Mutating a nanobody against a putative acyl carrier protein

The target was a putative acyl carrier protein from Mycobacteriales.

Target sequence, possibly a single domain: METLSPQFDARIRSVLDKLGKMPVAASDIDSASDLYDSGLTSHSSVNVMIGLEDEFDIEFPDSMLQKSTFASIDAISAAVSQLAG

Starting nanobody, numbered sequentially along the chain: EVQLVESGGGLVQPGGSLRLSCAASRFDIEFSWMYWVRQAPGKGLEWVSEIEPYNGDTKYPDSVKGRFTISRDNAKNTLYLQMNSLRPEDTAVYYCAALIIVYIGGREDWNIYRGQGTLVTVSS

Predicted complex (target, then binder):
């Protein structure tokens, strides 16, 4: 288990399923796998970002508003863990 | 450095209208996805509008559809949100956001920029 919190992993995957518009289910994506290779786009990443902020009641700082932050479930989990606390 | 500055927030009665502005600098809003998002007190962020680069096609969630209109003035590099038929549940800090895509060595990269927000309070 490479995630920082099991509860974050499931919630992150739910947001990705709702908003990521990827051709594969988030449950089929390894947490370390590159989400852009799985079909995440720049535009859908904005929707995912907003969905994550809503789901976790957080606000991503300017320094995290970049492509790498949303590159994998592990990356998202790390960012959310840092902000949720 | 990219900046987005929102203005036009304030206190308005239910049923009233406001127009928000977002002045953008250091990039052209015509060529970026532009968004309005809001955060009601004690709540998470909610997407409320977007406008597509170039063609200017717009989208809204059901919660604001028919009441809110996003638009842009490319010559002034300014994004607008016209809010009509305001309700108390529209009370929130409203943020302007931009997705700016660049190509570095032929590879796509991108950043999201978000302004400081402007407070809209809908109360009698």
């Amino acid at each position: 288990m490479e995630t920082l919190s099991p509860q974050f992993d499931a919630r992150i995957r739910s947001v990705l399923d709702k908003l990521g518009k990827m051709p594969v289910a988030a449950s089929d994506i390894d947490s370390a796998s590159d989400l852009y290779d799985s079909g995440l786009t720049s535009h859908s990443s904005v929707n995912v970002m907003i969905g994550l902020e809503d789901e976790f009641d957080i606000e991503f700082p300017d320094s995290m508003l970049q492509k790498s932050t949303f590159a994998s479930i592990d990356a998202i989990s790390a960012a959310v863990s840092q902000l949720a606390g | 450095e990219v900046q987005l500055v929102e203005s036009g927030g304030g206190l308005v009665q239910p049923g009233g209208s406001l127009r928000l502005s977002c002045a953008a600098s250091r990039f052209d809003i015509e060529f970026s996805w532009m968004y309005w998002v809001r955060q009601a007190p004690g709540k998470g962020l909610e997407w409320v509008s977007e406008i597509e680069p170039y063609n200017g096609d717009t989208k809204y969630p059901d919660s604001v559809k028919g009441r809110f209109t996003i638009s842009r003035d490319n010559a002034k590099n300014t994004l607008y949100l016209q809010m009509n038929s305001l309700r108390p549940e529209d009370t929130a800090v409203y943020y302007c956001a931009a997705l700016i895509i660049v190509y570095i060595g032929g590879r796509e990269d991108w950043n999201i920029y978000r302004g400081q927000g402007t407070l809209v309070t809908v109360s009698s």

All structures, gains, losses and neutral results here were computed predictions rather than measurements.

1. The first trial scored Y35I with E108G. Predicted verdict: a large loss. In the starting binder, Y35 in CDR1 lay against the target's helical residues H43 and V46, and E108 in CDR3 made a backbone hydrogen bond to target K67. The variant could not be placed reliably on the target. Isoleucine may have covered less surface than the ring, and glycine may have loosened the loop, but this trial could not separate those effects.

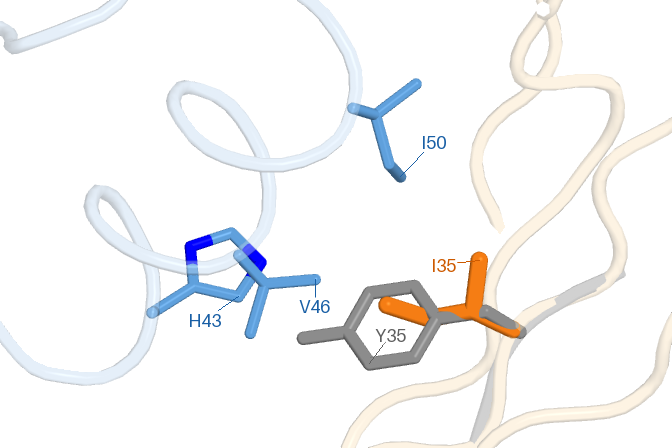
Y35I laid onto the starting design's pose, with the old side chain in gray, the new one in orange and target residues H43, V46 and I50 in blue. Here and below, any dashes link polar atoms that lie close in one sampled model; the text follows the consensus of the predictions, so the two can differ.

2. The predicted interaction between the target and the W33I, W110F variant suffered. In CDR1, I33 still touched target H43. In CDR3, F110 kept the tryptophan's contacts with target Y36, S42, S45, Q66 and K67 and added a main-chain hydrogen bond with K67. However, the whole binder shifted: its Q39 reached target D54, its L45 moved from target E53 to I50, and its R114 exchanged a hydrogen bond to the target F60 backbone for a salt bridge with E59. Either smaller side chain could have caused the move.

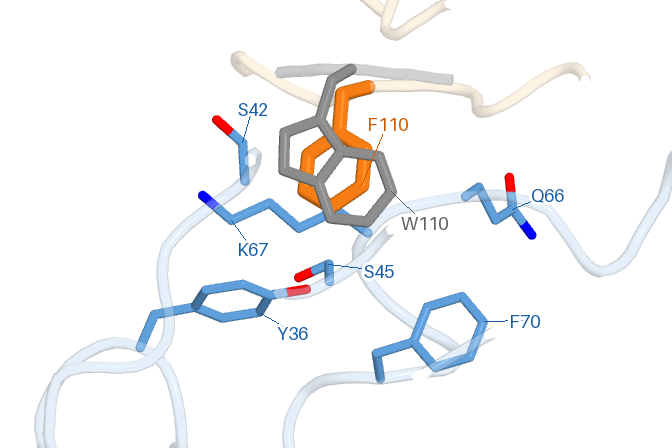
W110F among target residues Y36, S42, S45, Q66, K67 and F70.

3. Following L99Y and D109Q, the target was expected to be bound far worse than by the running best, still the starting design. Both mutations were in CDR3, where L99 had rested on target S42 and V46 and D109 had only grazed target K67. No dependable complex emerged. A tyrosine may have been too bulky for the leucine's space against the helix, although losing the aspartate could also have mattered.

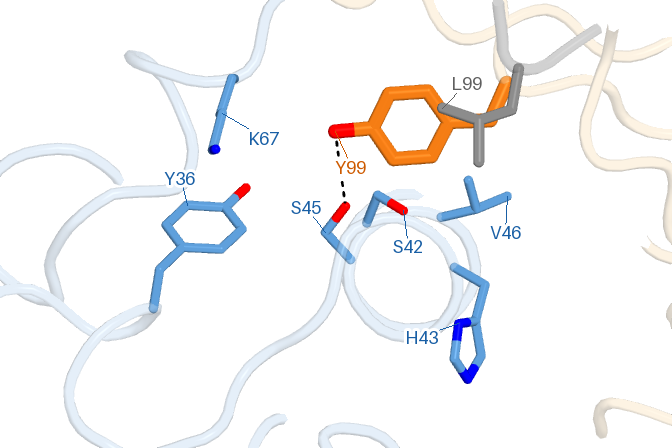
L99Y with nearby target residues, including S42, H43 and V46.

4. For this binder, L99S alone hindered predicted binding. The model gave no trustworthy placement, but with a single mutation the loss could be assigned to position 99. Serine is short and polar, so it probably could not replace the leucine's hydrophobic packing against target S42 and V46.

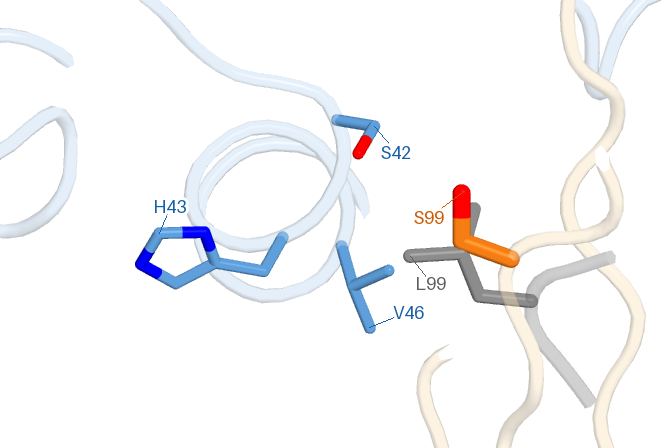
L99S beside target residues S42, H43 and V46.

5. Modeling suggested that Y35H with E108F, versus the running best, greatly loosened binding. The docking was too uncertain to show what became of the binder's contacts with target H43, V46 and K67. Histidine kept a ring at position 35, though a smaller and more polar one, while phenylalanine replaced a loop charge with hydrophobic bulk. As in trial 1, either position could have been responsible.

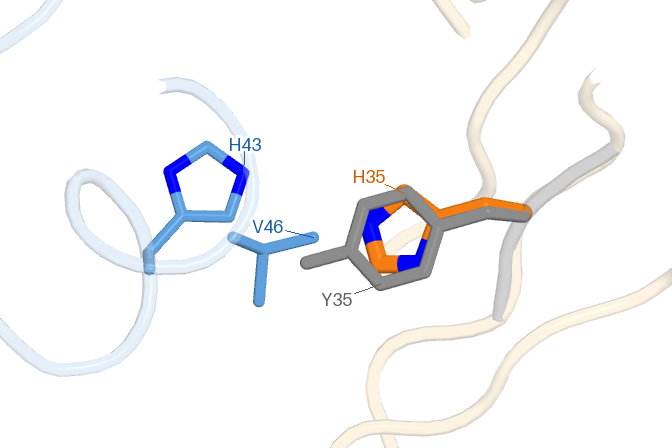
Y35H laid onto the starting design's pose, beside target residues H43 and V46.

6. This trial scored W33N with W110T. Predicted verdict: a large loss. Binder W33 had covered target H43, and W110 had spread across the patch around target Y36, S45 and K67. With small polar residues at both positions, no convincing binding mode was found. The likely cost was the loss of broad aromatic surface at one or both sites.

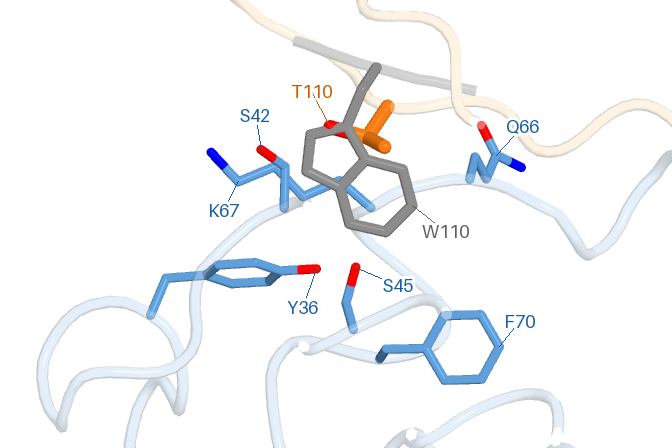
W110T with target residues Y36, S42, S45, Q66, K67 and F70.

7. The computed interaction between the target and the D109L, W110Y variant suffered badly. The new contacts could not be read because the variant's position was uncertain. Tyrosine kept binder position 110 aromatic but brought a hydroxyl, which is costly to bury unless well paired. Leucine meanwhile removed a negative charge near target K67, so neither mutation could be blamed alone.

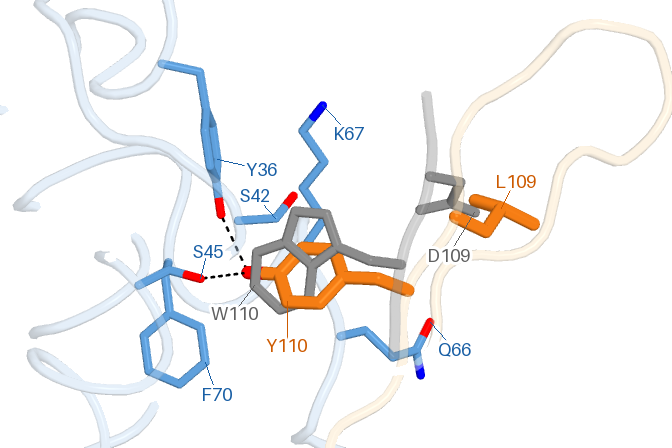
W110Y and D109L with target residues Y36, S42, S45, Q66, K67 and F70.

8. Following I101L and E108R, predicted binding fell far below that of the running best. In CDR3, I101 had leaned on target S42 and E108 had made its backbone hydrogen bond to target K67, whereas the variant had no reliable pose. Arginine put a positive charge near that lysine, which may have been unfavorable. Leucine's different branching could also have disturbed the loop.

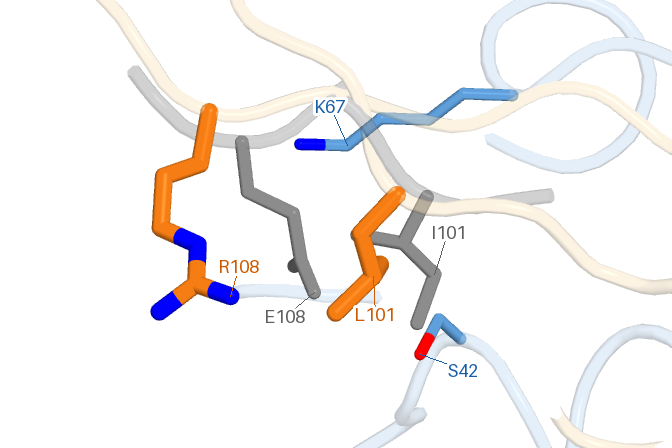
E108R and I101L with target residues S42 and K67.

9. For this binder, Y35I on its own was predicted to hinder binding. The complex again could not be modeled with confidence, which suggested that the tyrosine's contact with target H43 and V46 needed more than just a hydrophobic residue. The loss was smaller than in trial 1, so E108G had probably added to the damage there.

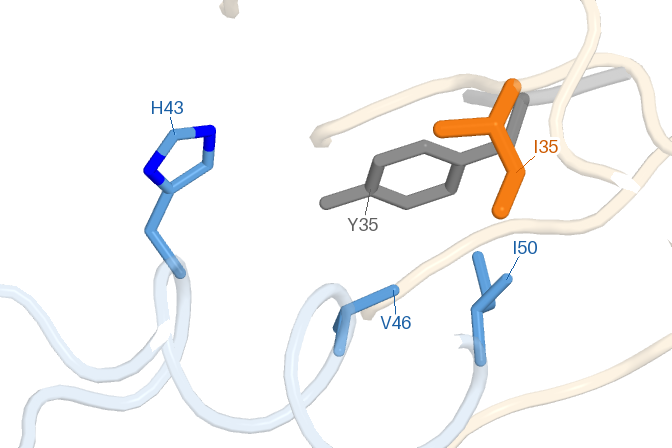
Y35I near target residues H43, V46 and I50.

10. The modeled complex suggested that I101V with W110F tightened binding relative to the running best. Binder F110 sat against target Y36, S42, S45 and K67, giving up Q66 but adding a backbone-to-backbone hydrogen bond with K67. The shorter V101 only brushed target S42, and binder L99 gained contact with target H43. The smaller residues may have let CDR3 settle more closely. Since W110F had also appeared in trial 2, its accompanying mutation evidently mattered. I101V and W110F were both carried forward.

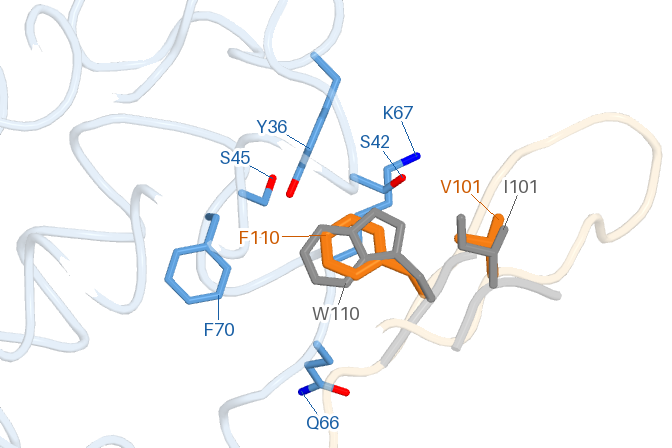
W110F and I101V with target residues Y36, S42, S45, Q66, K67 and F70.

11. Next to be scored were W33Y and V102T. Predicted verdict: about neutral. Binder Y33 lay on target H43 as the tryptophan had, and CDR3 position 102 made no persistent target contact in either form. Binder Y35 lost its packing against H43, while binder K59 was no longer close to the like charge of target K21, so a cost and a benefit may have canceled. Neither mutation was kept.

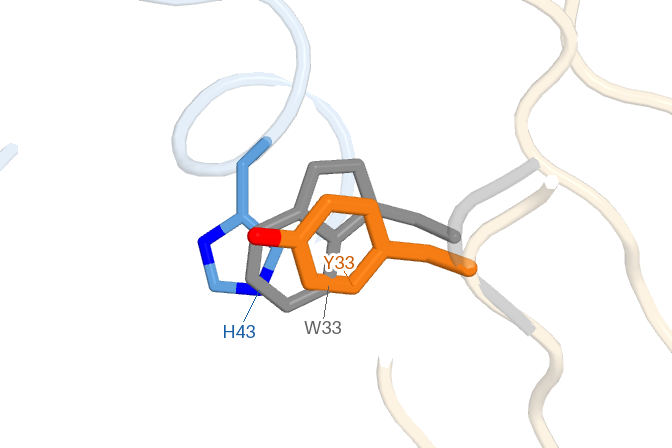
W33Y beside target residue H43.

12. The modeled interaction between the target and the V101H variant suffered. Where valine had hardly reached target S42, histidine hydrogen-bonded to it, and binder Y35 gained a hydrogen bond to target H43. Binder L99, however, lost its contact with H43. Polar groups must shed water to pair at an interface, so the new bonds may not have repaid that cost and the lost packing.

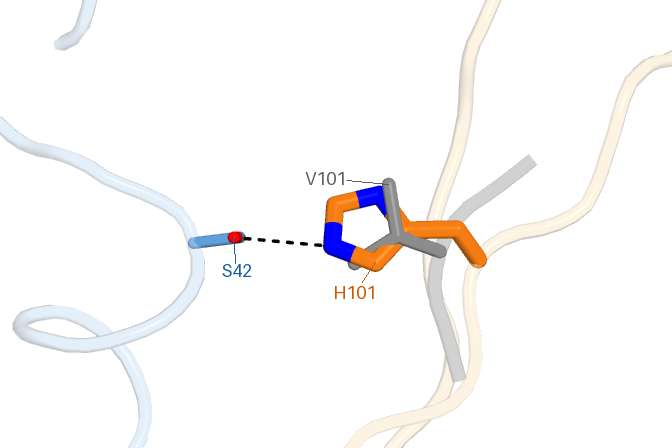
V101H beside target residue S42.

13. Following F31D and R107I, the target was predicted to be bound better than by the running best. Neither position 31 in CDR1 nor position 107 in CDR3 touched the target consistently, before or after, so the contacts did not explain the gain. An indirect effect of loop shape or the more negative net charge was possible. Both mutations joined the running best.

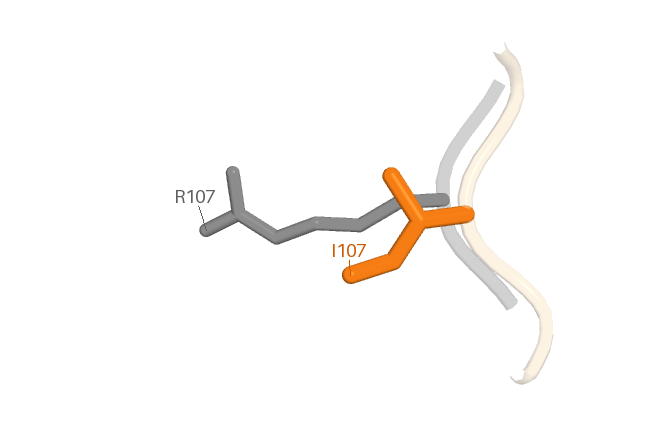
R107I, with no target residue close enough to be drawn.

14. For this binder, D109G with F110G severely hindered predicted binding. The pair removed the ring that had rested on target Y36, S42, S45 and K67, along with the aspartate that skimmed K67, and no credible complex remained. Adjacent glycines probably also made this stretch of CDR3 too flexible to pair well with the target backbone.

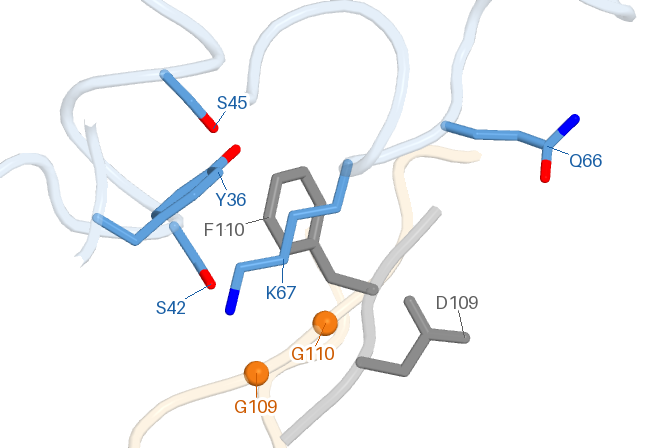
F110G and D109G with target residues Y36, S42, S45, Q66 and K67.

15. Modeling suggested that F110N, versus the running best, loosened binding sharply. This time D109 was left intact, and the binder still had no well-defined position. Asparagine could in principle make the same main-chain hydrogen bond with target K67, so the result pointed to the phenyl ring's packing as a major support of the interface.

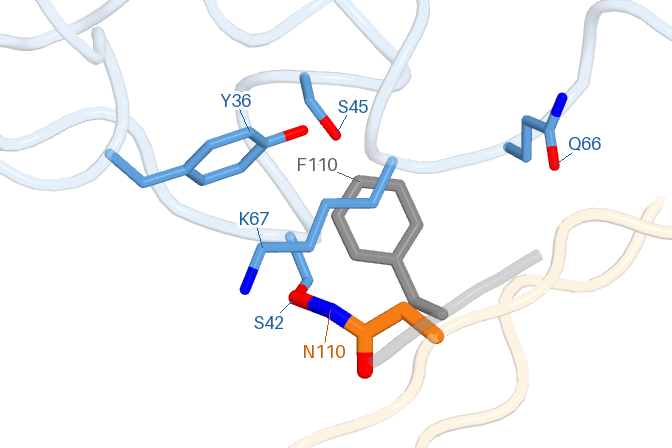
F110N with target residues Y36, S42, S45, Q66 and K67.

16. E50N was scored alone. Predicted verdict: a gain. In CDR2, E50 had hydrogen-bonded to target H43, whereas the shorter, neutral asparagine made only glancing contact. One plausible reading was that partly burying a carboxylate had cost more than its hydrogen bond returned. E50N was carried forward.

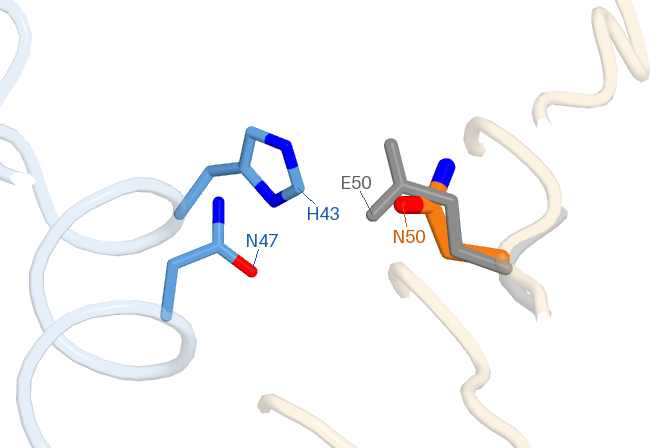
E50N near target residues H43 and N47.

17. The predicted interaction between the target and the D109S, F110Y variant suffered heavily. Binder Y110 formed hydrogen bonds to target Y36 and S45 and kept the backbone pairing with K67, while S109 stayed at the fringe of K67. Elsewhere, binder L99 lost target H43 and binder E108 lost its backbone hydrogen bond to K67. Accommodating the hydroxyl may have displaced the loop, but here, as in trial 7, tyrosine arrived together with the loss of D109.

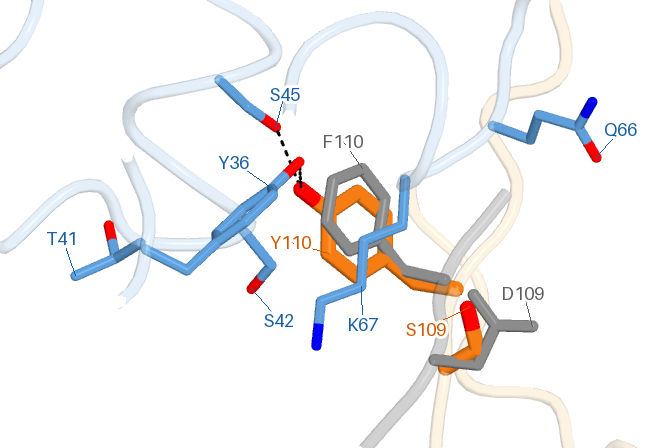
F110Y and D109S with target residues Y36, T41, S42, S45, Q66 and K67.

18. Following V101I and I112F, the target was expected to be held much more weakly than by the running best. In CDR3, F112 retained the isoleucine's contacts with target V46, M49 and L65, including the main-chain hydrogen bond with L65, and I101 scarcely touched target S42. Yet binder V37 lost target I50, and binder F110 gained target Q66 while losing S45 and its backbone bond with K67. The larger residue at 112 may have wedged the surfaces apart, though it was not tested alone.

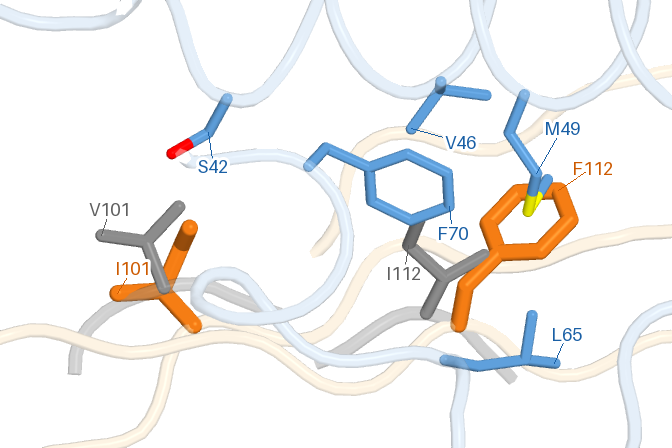
I112F and V101I with target residues S42, V46, M49, L65 and F70.

19. The modeled complex suggested that L99V with D109S greatly weakened binding relative to the running best. Binder V99 still met target S42 and V46 but no longer reached H43, and S109 remained marginal at target K67. That was little visible change for so large a loss. Leucine's extra reach may have mattered, or D109 may have supported the loop in a way the contacts did not show.

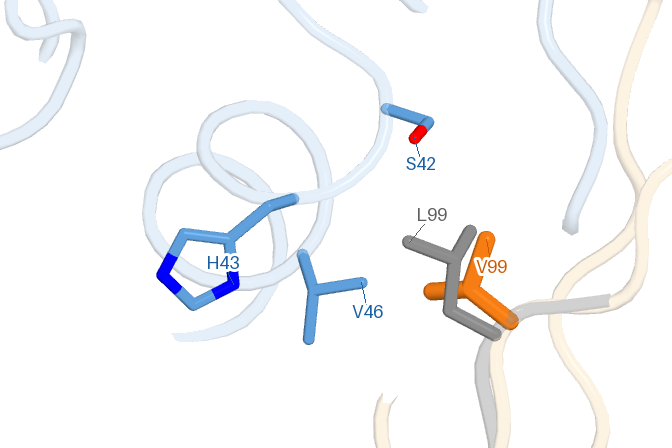
L99V beside target residues S42, H43 and V46.

The best design overall came from trial 16. It carried F31D, E50N, I101V, R107I and W110F, had a confidently modeled interface, and was predicted to bind far better than the starting nanobody.

Final sequence: EVQLVESGGGLVQPGGSLRLSCAASRFDIEDSWMYWVRQAPGKGLEWVSNIEPYNGDTKYPDSVKGRFTISRDNAKNTLYLQMNSLRPEDTAVYYCAALIVVYIGGIEDFNIYRGQGTLVTVSS

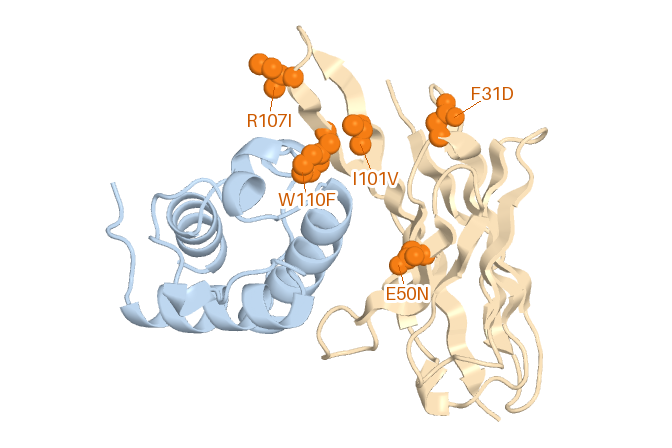
The whole final complex, with the target in pale blue, the binder in pale orange and the side chains that differ from the start as orange spheres.

Against this target, the predictions favored a CDR3 that combined closely fitted hydrophobic side chains with backbone hydrogen bonds. Binder F110 covered target Y36, S42, S45 and K67, binder L99 covered S42, H43 and V46, and binder I112 covered V46, M49 and L65. Backbone bonds tied binder positions 108 and 110 to target K67, and position 112 to target L65. The preferred set was a plain phenyl ring at 110 together with a small valine at 101, leucine at 99 and isoleucine at 112.

Around target H43, the predictions favored an aromatic residue at binder position 33, neutral asparagine over glutamate at 50, and tyrosine at 35, which both packed against H43 and hydrogen-bonded to it in the final model. The framework contributed through residues that were never varied: V37 against target I50, L45 against target E53, and R114 with a salt bridge to E53 and a hydrogen bond to the target F60 backbone. Binder D31 and I107 were favored as a pair without any steady contact.

The predictions argued most directly against serine at binder position 99, asparagine at 110, isoleucine at 35 and histidine at 101. Extra bulk at 99 or 112, tyrosine at 110, and replacements of E108 or D109 also looked worth avoiding, although these were seen only in paired mutations. Added hydrogen bonds were not enough on their own, and the favored designs kept the central packing and backbone pairing intact.